# Mutating a minibinder against a nucleotidyltransferase domain protein

The target was a polymerase beta nucleotidyltransferase domain-containing protein from Pseudomonadota.

Target sequence, possibly a single domain: MDTALSVSRYHPSDADIVALLSREVCGLSAVYRYGSAGGPYERADSDIDLAILADHALSHEQRLDLMTRLAKATCRDIDLNDLRTLPLTLRVQIVMEGVRLYARDRTAAELYDTHTLSDYVRLNEERAGILADVRARGSIYG

Starting minibinder: SKKAEKIEREIREWLEDIEEQYKRFQKQVEEIRELIEELSENGDDEDGEEIKEDLEELLEDLKFNLKLLKYLLEMLERMLERLREQ

In silico complex, binder last:
Amino acid sequence: MDTALSVSRYHPSDADIVALLSREVCGLSAVYRYGSAGGPYERADSDIDLAILADHALSHEQRLDLMTRLAKATCRDIDLNDLRTLPLTLRVQIVMEGVRLYARDRTAAELYDTHTLSDYVRLNEERAGILADVRARGSIYG
Amino acid sequence: SKKAEKIEREIREWLEDIEEQYKRFQKQVEEIRELIEELSENGDDEDGEEIKEDLEELLEDLKFNLKLLKYLLEMLERMLERLREQ
Repeated sequence: MDTALSVSRYHPSDADIVALLSREVCGLSAVYRYGSAGGPYERADSDIDLAILADHALSHEQRLDLMTRLAKATCRDIDLNDLRTLPLTLRVQIVMEGVRLYARDRTAAELYDTHTLSDYVRLNEERAGILADVRARGSIYG
Repeated sequence: SKKAEKIEREIREWLEDIEEQYKRFQKQVEEIRELIEELSENGDDEDGEEIKEDLEELLEDLKFNLKLLKYLLEMLERMLERLREQ
């Protein structure tokens, strides 16, 4: 593990979070932390925002139980989400600015991240016809 | 292994597609900048100003897509390097 990255993005609760989720979530594939936790503006009472990938969606009861247990372990409010249910713009932010705390298969998690970014670029490609329209308008003035 | 070779081939194909897309967006950004400059130099009618505003919005969207594509290229290149070292 790269020590420089660990120091700059370290959060004291990360190991406890990964350990609990790895024990309790069947088929856990990845865990991400995002938001202000571990960053330069973190306060002691800041919430910890987590997103996970797992083979199956968590039931509502399981999610609430995990949030309660994580909050007790970290002494912080926990927001725990399924990454696939988050808006695409937030998923892009998590990939680019968040921290992947755990991956069962590093290559698979990286591929998932690349698909997230590719999906966003593809969503924005609807503007491809605008250049053709602009060139047609430009020839009117030329 | 065969799985690693398959993944590497898929990443290389994807990398080529993303590089081509990046070059297309770069070219579009330059073309749009030149057109905005031409509209600014050719006077201030209402039709030209409306087109310029549309072009400036498109330019910002393309710039953001370039940032994402650059990040994606860097991710894919790092994955390829790791796979070759194994």

All structures and binding effects here were computed, and none is an experimental measurement.

## Step 1: E to M at position 57, R to A at position 82

The binder's E57 had no steady target contact. Its R82 formed a salt bridge with the target's E110 and lay against the like-charged R106. The model said that the two mutations weakened the interface. It could not place the variant confidently, so the lost salt bridge was only a plausible cause. The starting design stayed.

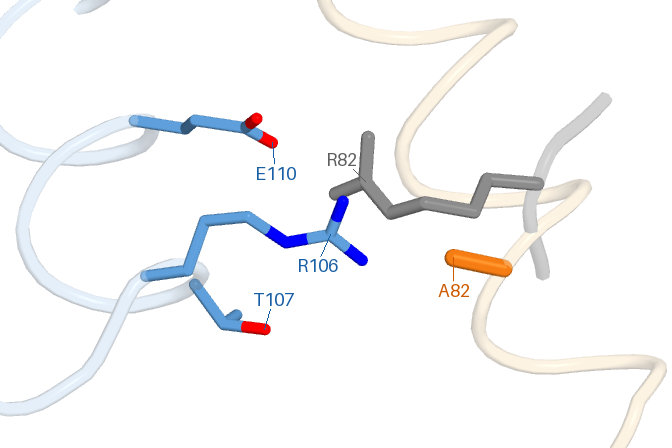
R to A at binder position 82, with the old side chain gray, the new one orange, and target R106, T107 and E110 blue. These views use one predicted model apiece and draw its polar contacts as dashes; the discussion ignores those that don't recur across predictions.

## Step 2: R to G at position 82

This step changed only the binder's R82, removing the side chain that reached target R106 and E110. One would expect this variant to bind more weakly than the starting design, and it was dropped. No reliable complex emerged. Glycine cannot form the salt bridge and also tends to loosen helices.

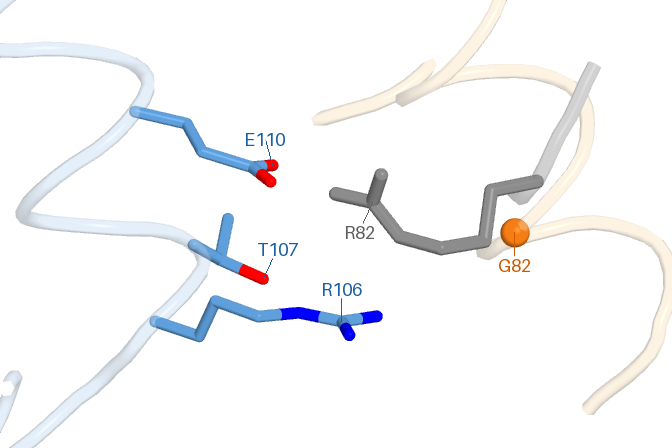
R to G at binder position 82, with target R106, T107 and E110.

## Step 3: L to V at position 39, I to D at position 51

Neither L39, on the binder's first helix, nor I51, on its second, touched the target consistently. In the prediction, the pair appeared highly beneficial to binding, and both mutations were carried forward.

The new residues made no steady target contact either. Elsewhere, binder F25 gained contact with target V121, while binder I7, L72 and L76 lost packing against T107, S118 and T114, respectively. These shifts did not explain so large a gain.

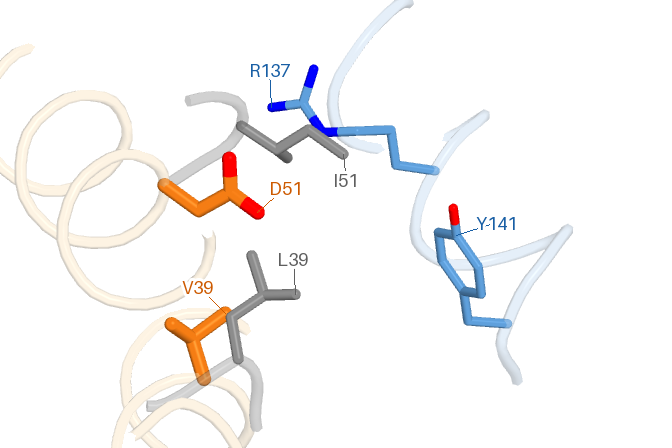
I to D at binder position 51 and L to V at position 39, with target R137 and Y141.

## Step 4: E to K at position 10, I to T at position 32

In the best design so far, binder E10 rested against target L111, and binder I32 against L131. According to the model, these mutations weakened the interface, so neither was kept. K10 and T32 both lacked steady target contacts. Lost packing along the first helix may have outweighed gains along the second, though the two mutations could not be judged separately.

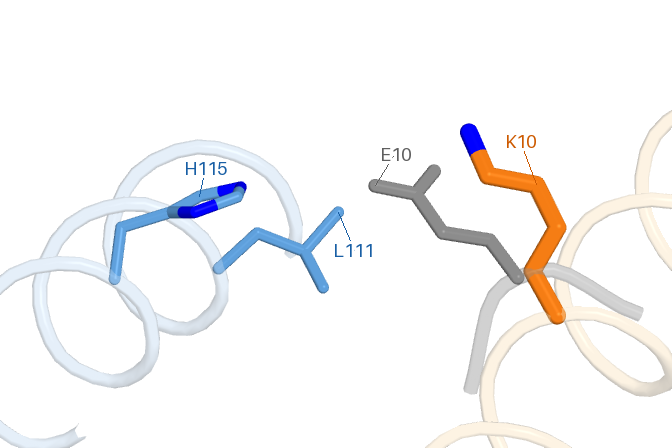
E to K at binder position 10, with target L111 and H115.

## Step 5: F to Y at position 64, R to E at position 82

Binder F64 leaned on target Y120. Binder R82 still met R106 and E110, and now also hydrogen-bonded to T107. This variant would be expected to bind far more weakly than the best design so far, and it was discarded. Its placement was uncertain. A glutamate facing target E110 could have turned attraction into repulsion, although the tyrosine may also have contributed.

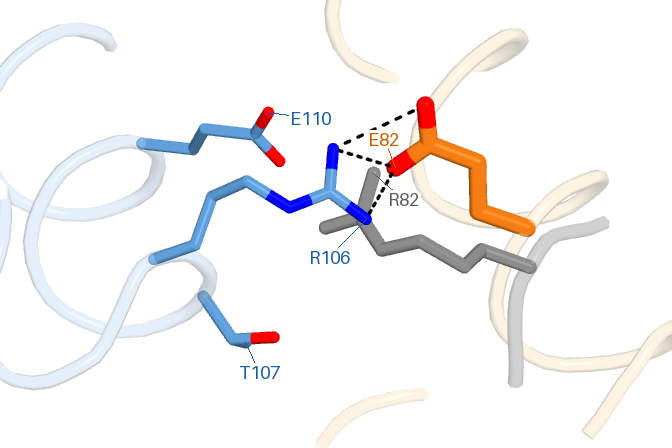
R to E at binder position 82, with target R106, T107 and E110.

## Step 6: Q to S at position 21

The binder's Q21 only grazed target V121, R122 and E125. Serine appeared strongly detrimental to predicted binding, so glutamine stayed. Yet S21 formed a hydrogen bond to E125, and binder L68 and L76 gained packing against target L117 and T114. The contacts did not account for the loss, a reminder that a new hydrogen bond need not mean a better design.

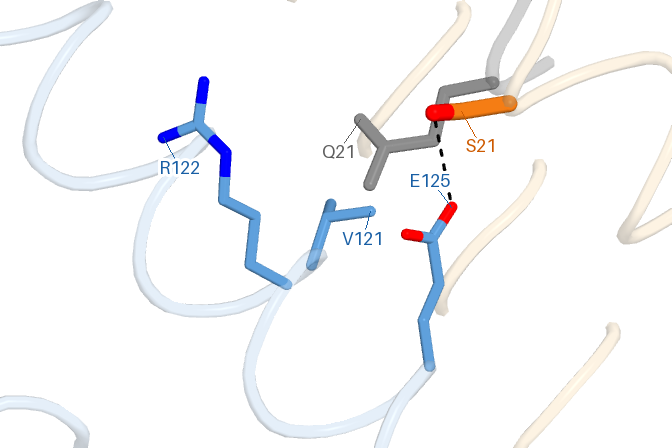
Q to S at binder position 21, with target V121, R122 and E125.

## Step 7: R to I at position 82

A branched hydrocarbon replaced the binder arginine that engaged target R106, T107 and E110. The model indicated a much weaker interface, and the mutation was rejected. There was no dependable structure to inspect, but the result suggested that hydrophobic bulk could not stand in for arginine's charge and hydrogen bonding.

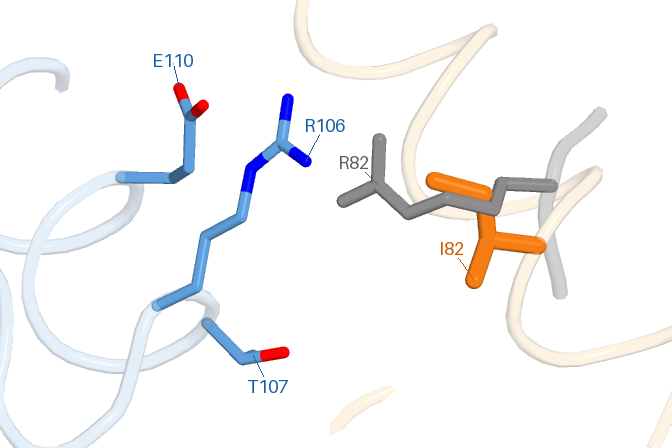
R to I at binder position 82, with target R106, T107 and E110.

## Step 8: F to T at position 64, L to Y at position 76

Binder F64 sat against target Y120, while binder L76 just brushed T114. The expectation for this pair was much weaker binding than the best design so far, which remained unchanged.

Y76 did settle against T114, but T64 hardly reached Y120. The binder's W14 also lost target T114, H115 and S118, meeting L111 instead. Losing the aromatic contact at position 64, disturbing the tryptophan, or both could have been responsible.

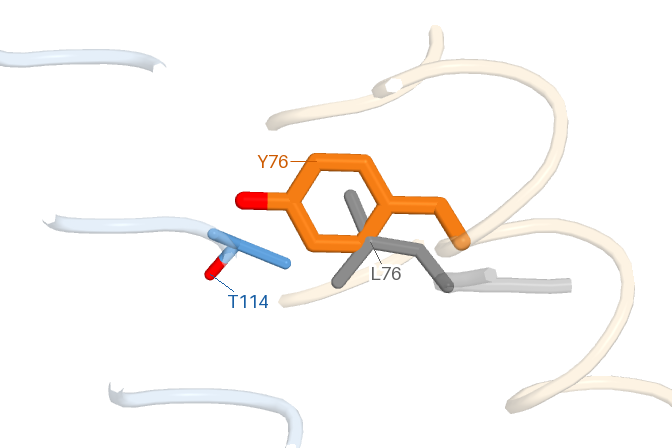
L to Y at binder position 76, with target T114.

## Step 9: Q to A at position 21, R to G at position 82

Binder Q21 skimmed target V121, R122 and E125, and binder R82 reached R106, T107 and E110. Shrinking both looked very damaging to modelled binding, and neither change was retained. The model found no convincing arrangement of the complex. Other mutations at each position had already fared poorly alone, so either could have contributed.

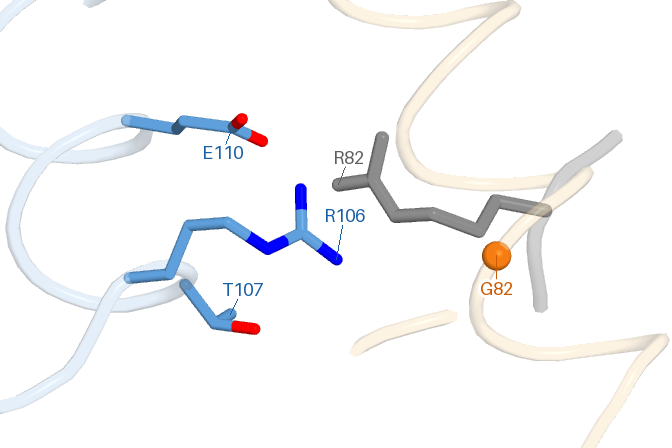
R to G at binder position 82, with target R106, T107 and E110.

## Step 10: R to G at position 82

The mutation from step 2 returned, now in the binder carrying V39 and D51, where R82 bonded to target T107 and E110. The model said it greatly weakened the interface, and arginine stayed. Again the binder could not be placed reliably. The gain from step 3 had apparently not made the arginine dispensable.

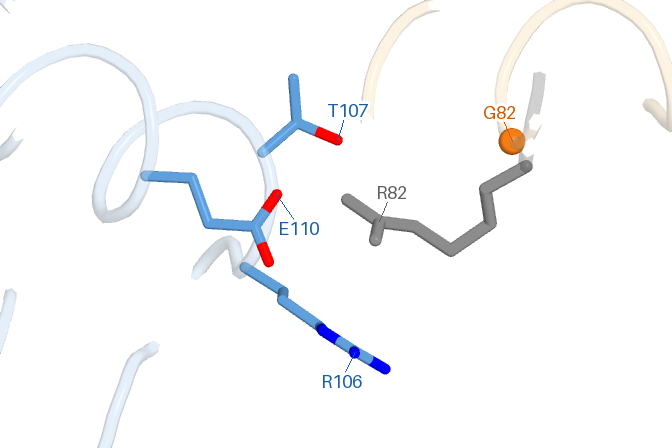
R to G at binder position 82, with target R106, T107 and E110.

## Step 11: L to K at position 72

The binder's L72 nestled against target T114 and L117. One would expect the lysine variant to bind less tightly than the best design so far, and it was set aside. K72 kept T114 and hydrogen-bonded to S118, but lost L117. A hydrogen bond was probably poor compensation for putting a charge where hydrophobic packing had been.

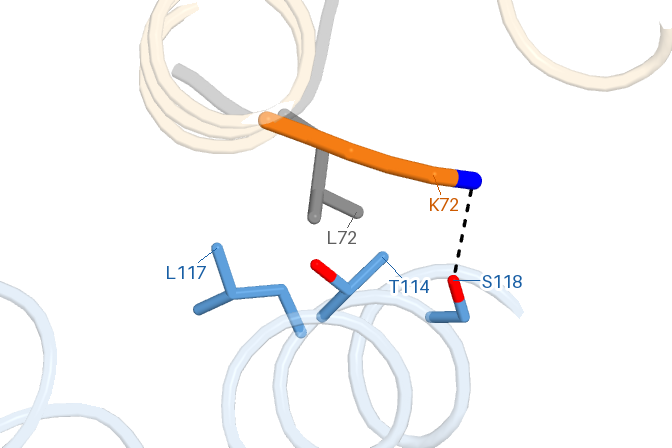
L to K at binder position 72, with target T114, L117 and S118.

## Step 12: D to L at position 61, L to M at position 72

Binder D61 had no lasting target partner, while binder L72 touched T114 and L117. Together the mutations appeared beneficial to computed binding, and both joined the best design so far.

L61 lay against target R127, and M72 reached S118 while keeping T114 and L117. Binder N65 and Y71 also gained hydrogen bonds to the target backbone at V121 and V95. Leucine may have suited the hydrocarbon stretch of the arginine, and flexible methionine may have fitted its site more closely, but neither was tested alone.

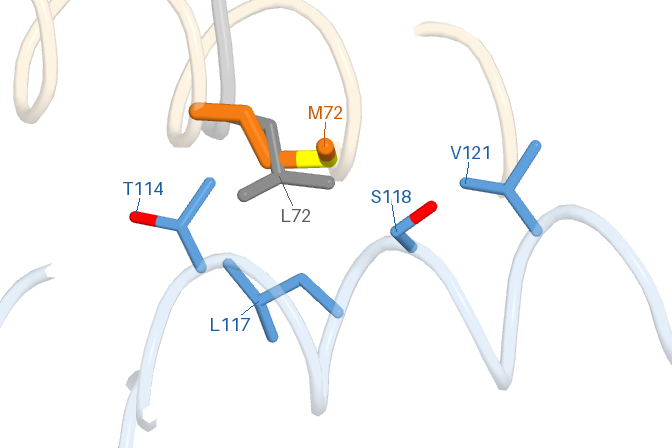
L to M at binder position 72, with target T114, L117, S118 and V121.

## Step 13: D to E at position 47, L to E at position 68

Binder D47 made no regular contact, whereas binder L68 sat among target M96, Y120 and V121. The model judged the mutated interface far weaker, and the pair was dropped.

E47 found no steady partner. E68 kept the leucine's neighbors and hydrogen-bonded to the backbone of V121, while binder N65 lost its own bond there. Burying a carboxylate in this hydrophobic patch was the likelier cause.

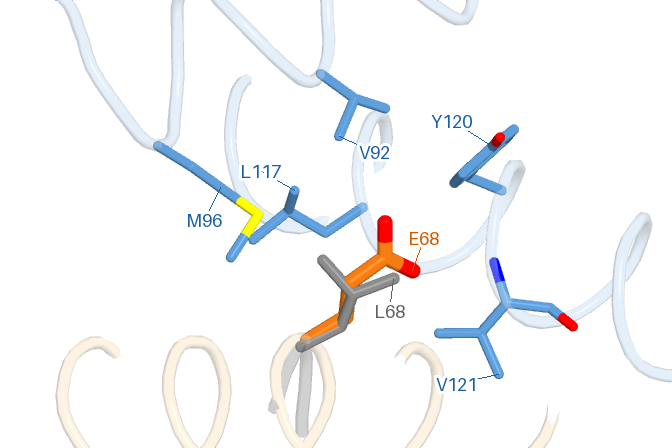
L to E at binder position 68, with target V92, M96, L117, Y120 and V121.

## Step 14: L to Y at position 61, M to F at position 79

Binder L61 contacted target R127, and binder M79 lay across T107, E110 and L111. With aromatic rings at both positions, binding would be expected to fall far below that of the best design so far. Neither was kept.

Y61 retained R127 and added a hydrogen bond to N124, while F79 lost E110. Binder N65 and Y71 lost their bonds to the target backbone, suggesting that the added bulk disturbed how the second helix sat.

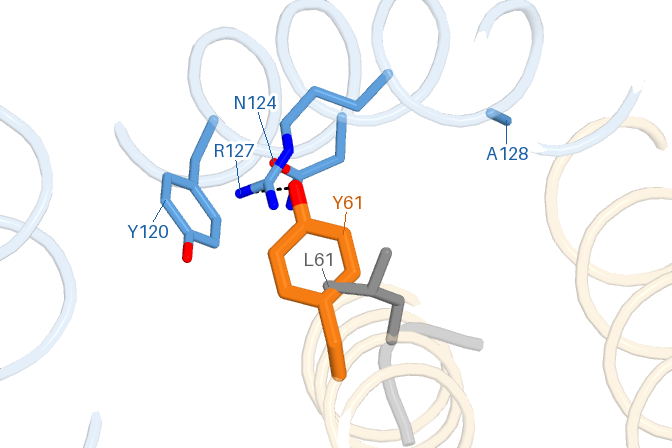
L to Y at binder position 61, with target Y120, N124, R127 and A128.

## Step 15: M to S at position 79

A small polar residue replaced the binder methionine that covered target T107, E110 and L111. The mutation appeared favorable for predicted binding and was carried forward.

S79 traded that packing for a hydrogen bond to E110, the same target glutamate held by binder R82. Binder W14 and M75 also regained contact with target S118 and T114. A small hydroxyl group plausibly suited this charged spot and left its neighbors room to settle.

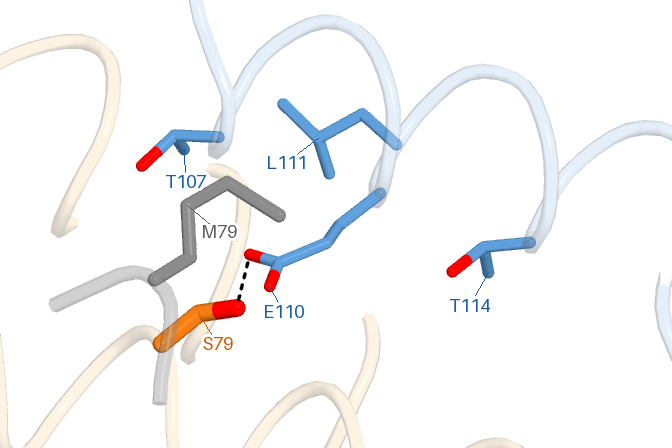
M to S at binder position 79, with target T107, E110, L111 and T114.

## Step 16: I to V at position 11, I to E at position 18

Binder I11 made only glancing contact with target T107 and L111, as did binder I18 with T114. The model said the pair weakened the interface, so both isoleucines stayed.

V11 rested against L111, but E18 had no steady contact. Along the same helix, binder W14 lost target S118, F25 lost V121, and R24 lost its salt bridge to E125. The first helix may have shifted, though which mutation mattered was unclear.

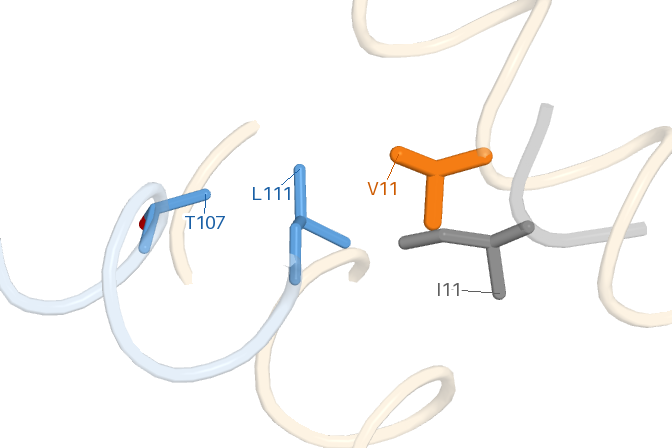
I to V at binder position 11, with target T107 and L111.

## Step 17: E to N at position 31

The binder's E31 had no consistent contact with the target. One would expect the asparagine variant to bind about as tightly as the best design so far, and it was not adopted. N31 merely brushed target I140, so the position was probably too peripheral for this change to matter.

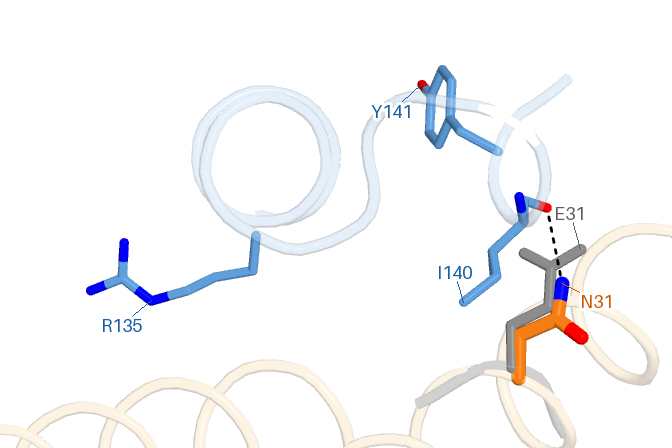
E to N at binder position 31, with target R135, I140 and Y141.

## Step 18: L to M at position 35, L to M at position 68

Binder L35 lacked a steady target partner, and binder L68 touched M96, Y120 and V121. The mutations appeared largely inconsequential for predicted binding, and the leucines were retained. M35 still had no partner, while M68 kept the existing contacts and added target L117. Set beside step 13, this suggested that hydrophobic character mattered more at position 68 than exact shape.

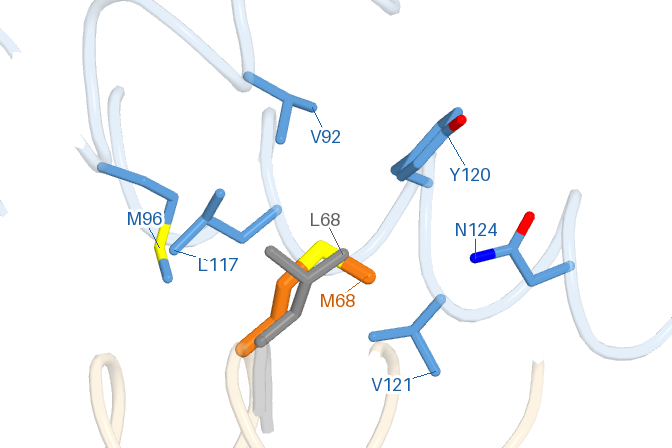
L to M at binder position 68, with target V92, M96, L117, Y120, V121 and N124.

## The final design and what the target favored

The best design overall came from step 15 and was predicted to bind far better than the start, with a confidently modelled interface. It carried L to V at position 39, I to D at position 51, D to L at position 61, L to M at position 72 and M to S at position 79.

Final sequence: SKKAEKIEREIREWLEDIEEQYKRFQKQVEEIRELIEEVSENGDDEDGEEDKEDLEELLELLKFNLKLLKYMLEMLERSLERLREQ

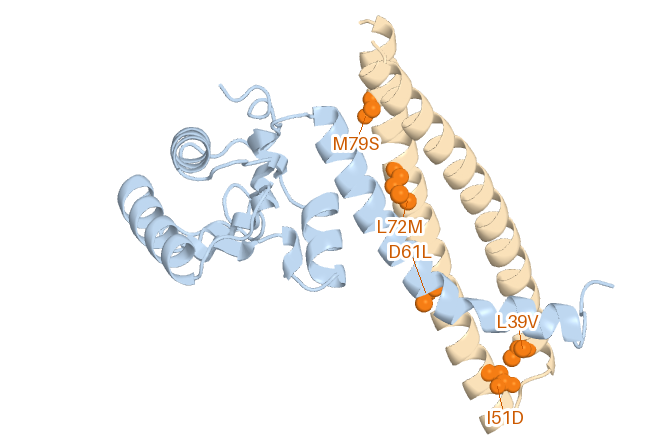
The whole final complex, with the target pale blue, the binder pale orange, and side chains that differ from the start as orange spheres.

The predictions favored a second binder helix with a hydrophobic middle. Binder F64, L68, L69, Y71, M72 and M75 covered the target surface around M96, T114, L117, Y120 and V121, while L58 and L61 extended the packing toward R127 and A128. Leucine or methionine suited positions 68 and 72. Binder N65 and Y71 added hydrogen bonds to the target backbone.

Near target E110, the predictions favored polar partners: a small serine at binder position 79 and an arginine at 82, where every variant with a replacement fared worse. On the first helix, binder W14 and F25 supplied aromatic packing, and R24 paired with target E125. Glutamine was preferred to serine at position 21, and V39 with D51 was favored as a pair, in both cases for reasons the contacts did not reveal.

The predictions argued against removing binder R82 or putting a charge at position 72. Less directly, through paired mutations, they also disfavored a charge at 68, aromatic rings at 61 and 79 together, and changes that loosened the first helix's hold on the target.